# Fitting a minibinder to a GNAT acetyltransferase

A protein surface that mixes charges, exposed backbone and greasy side chains poses an awkward chemical problem. A binder must cover the nonpolar patches while offering new partners to any polar groups it separates from water. The site considered here, on a bacterial acetyltransferase of the GNAT family, presented such a mixture, much of it on loops.

Target sequence: MTPILTISQASCDEDVVAAADLIDSRDDNHHPLDRAALAKARLLLLARLDGRLVGCGAIKAGDGEVAELGYLVVASQYRRLGIGARLTQARIDWARAQGIKLLWATVRAENQASRENLLKAGWQFYGDYLSIRGTGNTIGWYVLPLQQGLDIQALMAGPIGSRTPVSQGRGAHG

Starting minibinder, 66 residues: PDYEQDPFYQQVSAIIKKVYEEYKDKGYTDEELIDIIRSEVNSNLIIPDELTDELLELVEEFVAKQ

Predicted structure:
């Protein structure tokens, strides 16, 4: 007997509050979410099993042809049911329908599982960059082109901004 | 540390300082100032999800030192 999973766009303030509470409940012990930033997301999706909120994922605020996937959370007891992959695919589908050209996402270097999942899903490693302080923390940037023939470096110039890539000599990825 | 020479860190730091100077004498609590400053950084620069906690910590440390 399989629970029914639904994925839908947030439609009211209560949906945004529920997603924010789920994000703040993450096991990885983080600081409180800037809830105003979440409310400005271009897309906020909620995953529900038999009506119970079990996951969310967003496309972060912005209005350009390049967009960031963020706020992907699946409640810990519902992991390994494919919910995260379903949320990611739904965000990709929406982005493609909106004419977005390129998606990007970040993964901390120590998060091997998330990195492997992105690569298996066809995302491309774009580069390693320092965190804000850079102290032992390297952030991997990954991209997913949604069209052929893109100048990815030109499109990523805005998101990267003034960041300096981390070079580890030979073996640096392009 | 090497990160203090990074152009991106310098941009973040400059916005934190500028916003703090603008709002410090308007009667806000430290927690309100921290929220104002981090929101202004997010409005001016792209801060990936993986960095939002680090940004908050940096702003908290800055405000605490004033």
């Amino acid at each position: 007997m399989t629970p029914i999973l639904t994925i839908s766009q947030a439609s009211c303030d209560e949906d945004v509050v529920a997603a924010a509470d789920l994000i703040d409940s993450r096991d990885d012990n983080h600081h409180p979410l800037d809830r105003a930033a979440l409310a400005k997301a271009r897309l906020l999706l909620l995953a529900r099993l038999d009506g119970r909120l079990v996951g969310c994922g967003a496309i972060k605020a912005g209005d350009g042809e390049v967009a960031e996937l963020g706020y992907l959370v699946v409640a810990s007891q519902y992991r390994r049911l494919g919910i995260g992959a379903r949320l990611t695919q739904a965000r990709i589908d929406w982005a493609r329908a909106q004419g977005i050209k390129l998606l990007w996402a970040t993964v901390r270097a120590e998060n091997q599982a998330s990195r492997e999942n992105l690569l298996k899903a066809g995302w491309q490693f774009y580069g390693d960059y320092l965190s804000i302080r850079g102290t032992g923390n390297t952030i991997g940037w990954y991209v997913l082109p949604l069209q052929q023939g893109l100048d990815i470096q030109a499109l990523m110039a805005g998101p990267i901004g003034s960041r300096t890539p981390v070079s580890q000599g030979r073996g640096a990825h392009g | 540390p090497d990160y203090e020479q990074d152009p991106f860190y310098q941009q973040v730091s400059a916005i934190i300082k500028k916003v703090y100077e603008e709002y410090k004498d308007k009667g806000y609590t430290d927690e309100e100032l921290i929220d104002i400053i981090r929101s202004e950084v997010n409005s001016n620069l792209i801060i990936p999800d993986e960095l939002t906690d680090e940004l908050l910590e940096l702003v908290e440390e800055f405000v605490a030192k004033q």

All structures, and all judgments of whether a swap strengthened, weakened or preserved binding, were computed rather than measured. Each mutant was built on and compared with the best design so far, called the template.

## Q to N at position 5, Q to E at position 11, I to E at position 15

In the prediction, this triple mutant looked like a wash. Loop position 5 and first-helix position 15 had no steady target contact before or after, while E11, on the same helix, kept glutamine's hydrogen bond to target S162. The starting design remained the template.

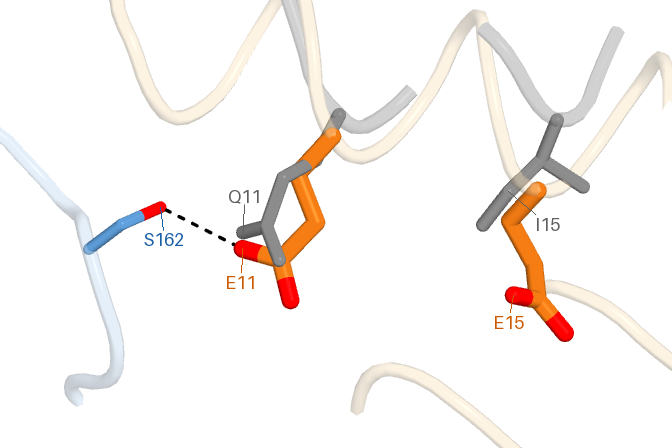
Q to E at position 11 and I to E at position 15, with old side chains gray, new ones orange and target S162 blue. In every panel, a dashed line is a polar contact in that particular model; the text follows the consensus of the predictions, so the two can differ.

## D to S at position 6

With serine at position 6, the binder was predicted to bind about as before. This loop residue gave up its hydrogen bond to target T164 and only grazed target I132, against which binder F8 and L58 now packed. The bond seemed dispensable, but the swap was not kept.

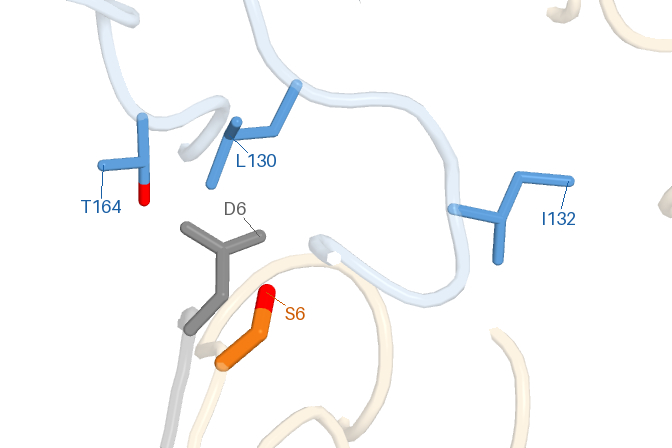
D to S at position 6, with target L130, I132 and T164.

## F to M at position 8, Q to H at position 11, P to Y at position 48

The computed verdict on these swaps was a probable severe impairment. In the template, first-helix residues F8 and Q11 had bonded to target S162, and loop residue P48 had rested against target W104, T106 and W141. The mutant could not be placed reliably. Tyrosine may have been too bulky for proline's niche, though no swap could be singled out, and all were dropped.

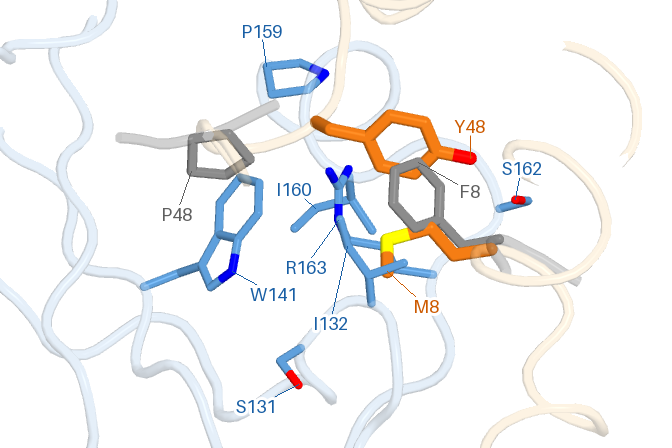
P to Y at position 48 and F to M at position 8, laid onto the template's pose, with target I132, W141, S162 and R163.

## D to N at position 6, N to K at position 42, I to P at position 46

Taken together, these swaps appeared to disfavor predicted binding strongly, and were discarded. Binder N42, on the second helix, had only brushed target D34, whereas loop residue I46 had packed against target W104 and P159 and bonded through its backbone to target R163. No trustworthy complex emerged. Proline restricts the backbone and lacks an amide hydrogen, making it a plausible but unproven cause.

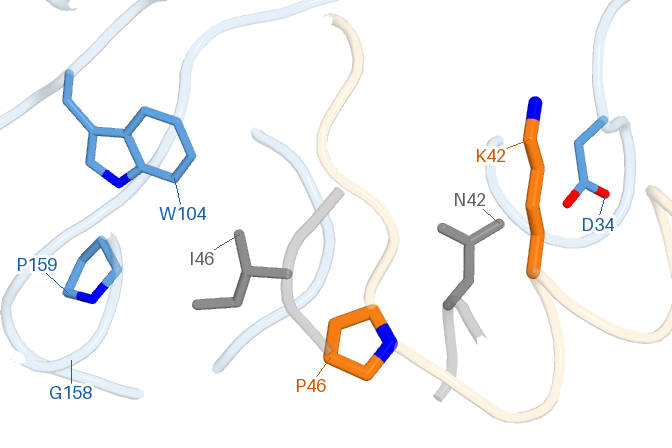
I to P at position 46 and N to K at position 42, with target D34, W104 and P159.

## I to V at position 47

The valine mutant looked no better or worse in the model. This loop position bonded to target K60 through its backbone both before and after, which probably explained why a slightly smaller nonpolar side chain was tolerated. The template kept isoleucine.

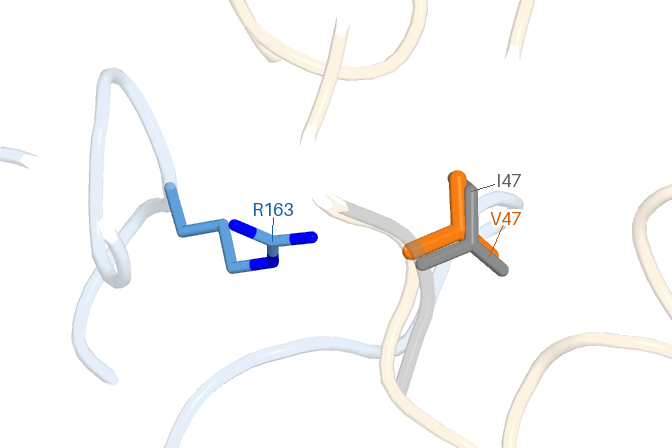
I to V at position 47, with target R163.

## Q to Y at position 11, P to W at position 48, D to V at position 49

Carrying these swaps, the binder was expected to bind far less readily. Loop residue D49 had formed a salt bridge with target K60 and a hydrogen bond to the backbone of target Y71, neither of which a valine side chain can supply. A large aromatic also replaced P48 again. Without a dependable structure, the effects could not be separated, and the template stood.

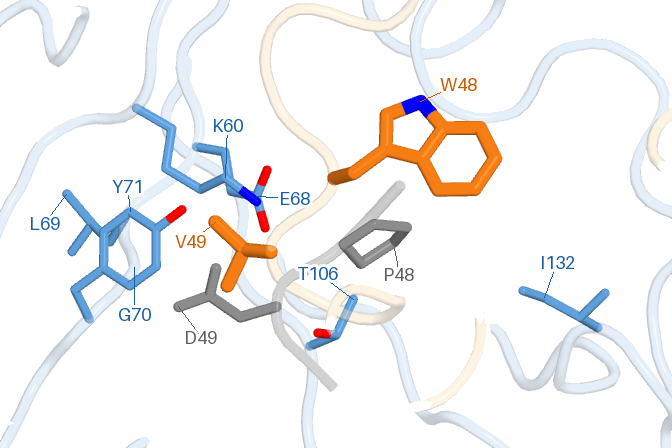
D to V at position 49 and P to W at position 48, laid onto the template's pose, with target K60, E68, Y71 and T106.

## E to I at position 54

For isoleucine at position 54, the prediction was a large impairment. E54, on the third helix, had hydrogen-bonded to target S131 and to the backbone of target I132 and R133. The mutant had no convincing placement and was rejected. As a lone swap, it suggested that this target loop needed a hydrogen-bond acceptor, although isoleucine may also have suited the helix less well.

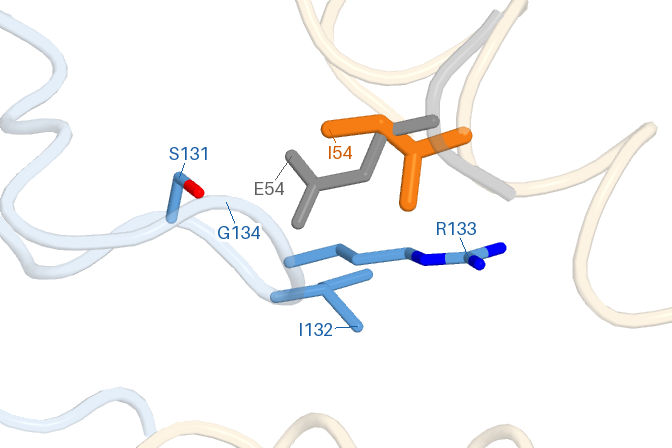
E to I at position 54, with target S131, I132, R133 and G134.

## F to E at position 8

Taken on its own, glutamate at position 8 appeared to disfavor modelled binding sharply. Like F8, it packed against target R163 and bonded to target S162, and it even added a salt bridge to that arginine. Binder D6 lost its bond to target T164, but that had seemed dispensable earlier. The contacts thus did not explain the drop; perhaps a salt bridge could not repay the loss of aromatic surface. Phenylalanine stayed.

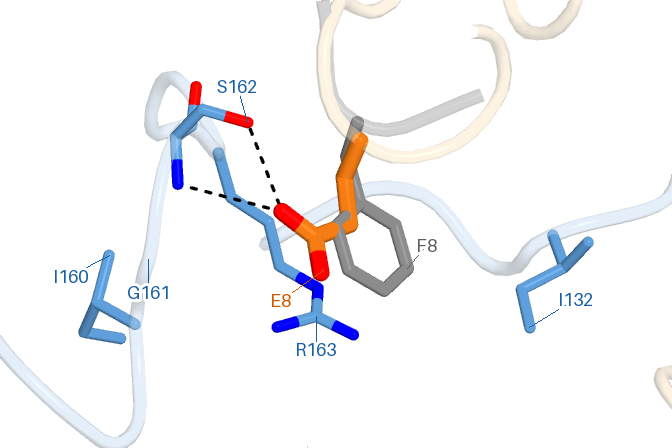
F to E at position 8, with target I132, S162 and R163.

## D to L at position 6, S to I at position 43, L to N at position 51

This mutant looked like an improvement in predicted binding. L6 exchanged the hydrogen bond to target T164 for packing against target L130 and R133. On the second helix, I43 reached target A37 and K40, where serine had made no lasting contact. Loop residue N51 only skimmed target S131, I132 and I139, against which leucine had packed. New nonpolar contact at positions 6 and 43 may have outweighed the losses, though credit could not be divided. The mutant became the template.

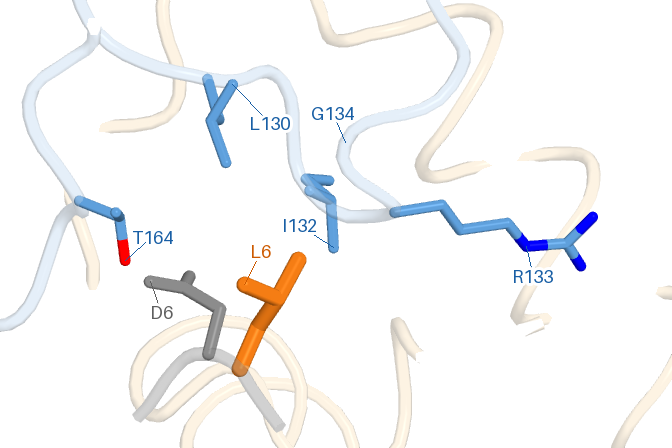
D to L at position 6, with target L130, R133 and T164.

## D to T at position 53

Given threonine at position 53, the binder was expected to bind much as the new template did. Both side chains lay against target H31 from the third helix, so the contact apparently needed no negative charge. Aspartate was retained.

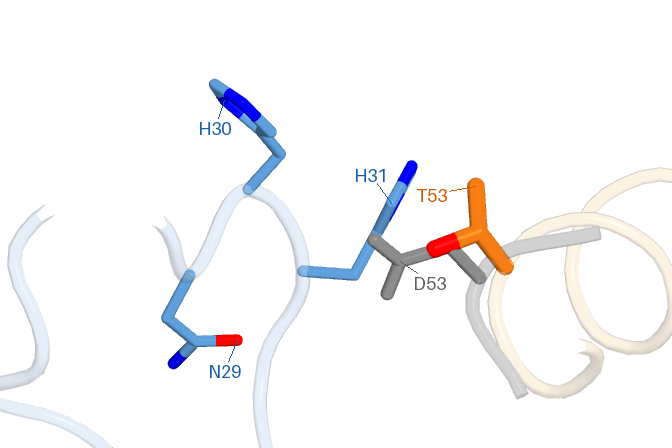
D to T at position 53, with target N29, H30 and H31.

## Q to E at position 11

Glutamate at position 11 was computed to be a probable improvement. Its hydrogen bond to target S162 persisted, while elsewhere binder P48 and N51 settled against target I139 and binder E50 gained a backbone bond to target N137. Attraction to target R163 may have helped, but the unchanged local contact gave no clear explanation. The same swap had been part of a neutral mutant earlier, with different companions on a different template. This time it was carried forward.

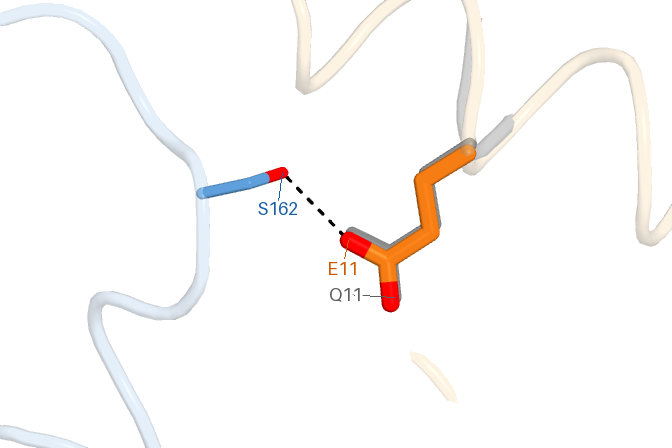
Q to E at position 11, with target S162.

## I to K at position 47

By itself, lysine at position 47 appeared to weaken predicted binding greatly. Isoleucine had made a backbone bond to target K60; the mutant gave no reliable bound arrangement. Since valine had been tolerated, the position seemed to need a compact nonpolar side chain, perhaps to shape the loop or to keep positive charge away from target K60 and R163. The swap was discarded.

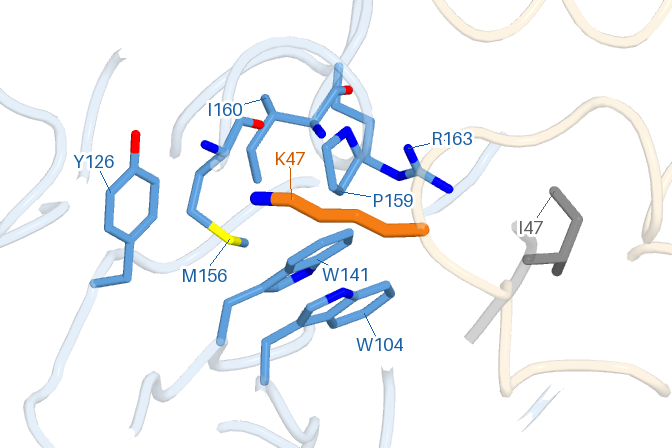
I to K at position 47, laid onto the template's pose, with target W104, W141, P159 and R163.

## T to S at position 29, L to I at position 45, D to Q at position 49

In the calculation, this mutant looked like a long step backward. Loop residue T29 had made no steady target contact, L45 on the second helix had made a backbone bond to target R163, and D49 had paired with target K60. The mutant's placement was uncertain. Losing the charge at position 49 was again a suspect, although branching near the backbone at position 45 could also have mattered. None of the swaps was kept.

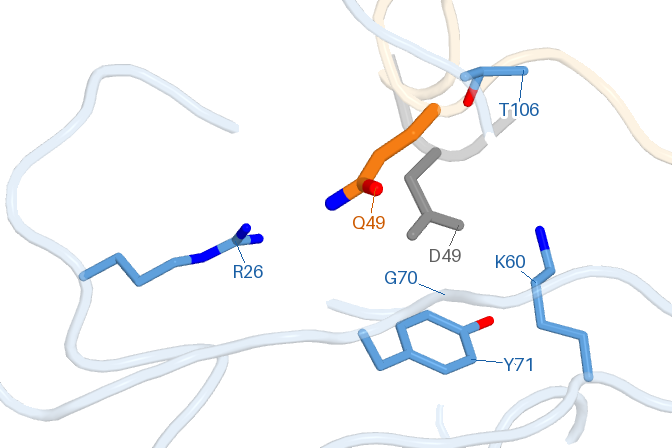
D to Q at position 49, laid onto the template's pose, with target K60, G70 and Y71.

## I to V at position 43, L to Y at position 45, E to H at position 54

So altered, the binder was predicted to bind much less readily. I43 had packed against target A37 and K40, L45 had bonded to target R163, and E54 had by now added a salt bridge with target R133 to its hydrogen bonds. No credible complex was obtained. Removing E54 was a likely cause, given the isoleucine result, but the other swaps could not be cleared. The template was unchanged.

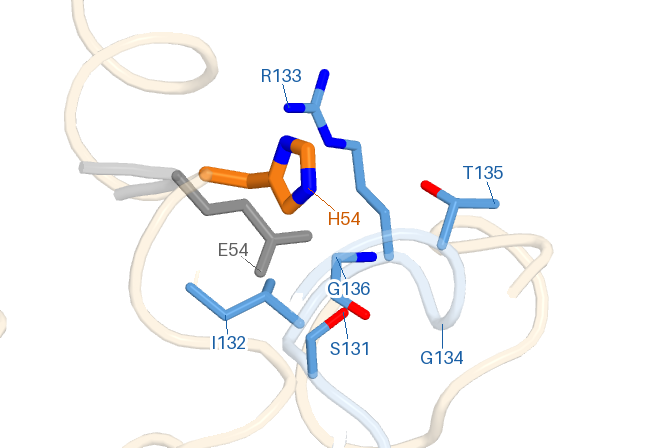
E to H at position 54, laid onto the template's pose, with target S131 through G136.

## E to D at position 61

For aspartate at position 61, the forecast was a probable wash. The shorter acid, on the third helix, lost glutamate's salt bridge to target R133 and found no other steady partner. That bridge apparently contributed little, as is common for ion pairs near solvent. The template kept glutamate.

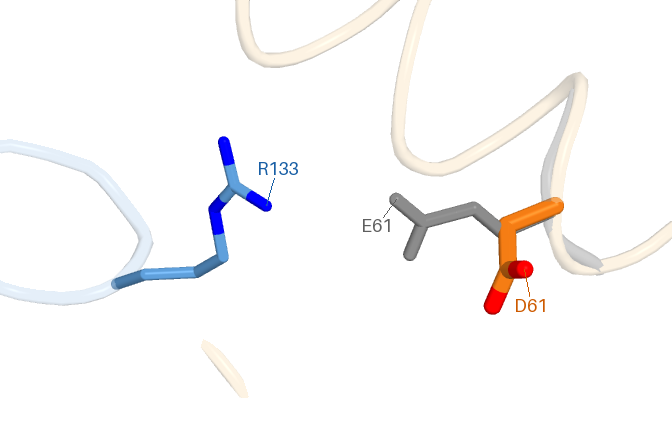
E to D at position 61, with target R133.

## Y to R at position 3

In isolation, arginine at position 3 appeared to disfavor computed binding heavily. Tyrosine in this loop had packed against target R133; arginine did too, but brought like charges together. Binder L45 and E50 also lost backbone bonds to target R163 and N137, respectively. Repulsion was the simplest inference, and the swap was rejected.

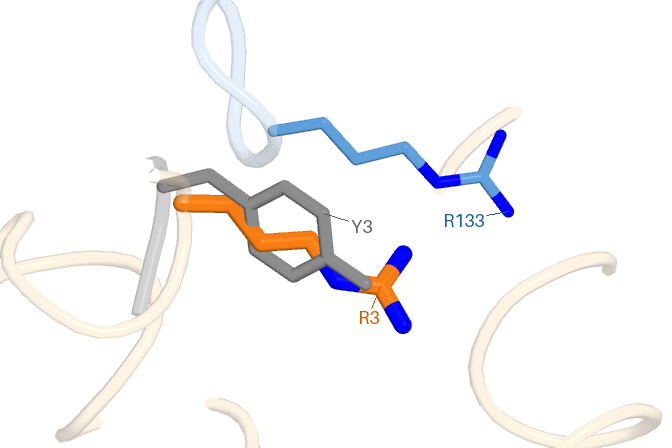
Y to R at position 3, with target R133.

## L to W at position 6, E to R at position 54, L to T at position 58

This mutant looked like a major setback in the prediction. L6, E54 and third-helix residue L58 had all touched target R133, and the latter two also target I132. The mutant could not be positioned with confidence. Reversing a charge beside that arginine probably hurt, though added bulk at position 6 or lost packing at 58 may have contributed. All were dropped.

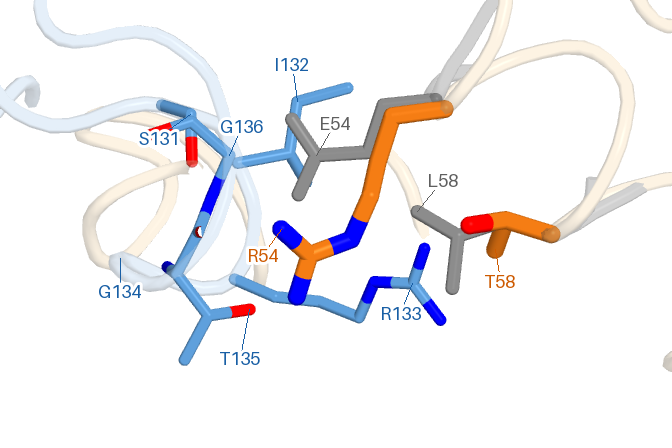
E to R at position 54 and L to T at position 58, laid onto the template's pose, with target S131, I132 and R133.

## N to L at position 51

With leucine restored at position 51, the binder was predicted to bind about as readily as the template. Both residues packed against target S131 and I139, but leucine lacked asparagine's hydrogen bond to the backbone of target N137, and binder I43 and L45 lost contacts too. The reversal suggested that the earlier gain owed more to position 6, position 43 or both. Asparagine remained.

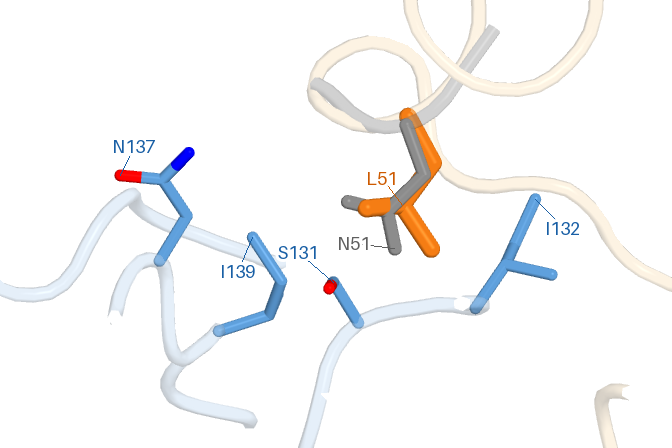
N to L at position 51, with target S131, N137 and I139.

## I to L at position 46

Leucine at position 46 emerged from the model as a probable improvement. It preserved the packing against target W104 and the backbone bond to target R163, and regained contact with target P159. Binder I43 also reached target A61, while binder P48 lost touch with target W141. Moving the side chain's branch outward apparently fitted this nonpolar patch better, and the swap was kept.

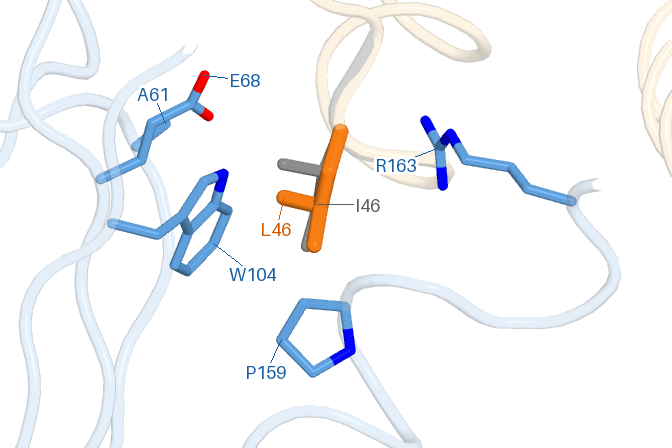
I to L at position 46, with target A61, W104, P159 and R163.

## The resulting design and what the target wants

That mutant was the best overall, with predicted binding far better than at the start. It carried D to L at position 6, Q to E at position 11, S to I at position 43, I to L at position 46 and L to N at position 51.

Final sequence: PDYEQLPFYQEVSAIIKKVYEEYKDKGYTDEELIDIIRSEVNINLLIPDENTDELLELVEEFVAKQ

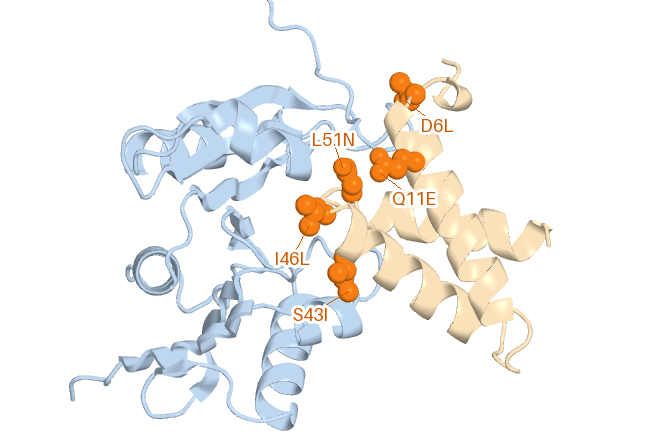
The whole final complex, with the target pale blue, the binder pale orange and side chains that differ from the start as orange spheres.

The predictions favored a binder that met the target's S131 to R133 loop with glutamate at position 54, surrounded by nonpolar or aromatic side chains at positions 3, 6, 8, 9, 12 and 58. Single swaps supported E54, F8 and Y3 most directly, along with glutamate at position 11 facing target S162 and leucine at position 46 against target W104 and P159.

In the binder's central loop, they also favored isoleucine or valine at position 47. The case for P48 and for D49 opposite target K60, like that for L6 and I43, rested on combined swaps. E50 lay against target T106 through R108 but was never varied. Positions 51, 53 and 61 tolerated the alternatives tried.

The predictions argued against positive charge at positions 3 and 47, an acid in place of the ring at position 8, and removal of the acid at position 54. Less conclusively, they disfavored proline at position 46, large aromatics at position 48 and an uncharged residue at position 49.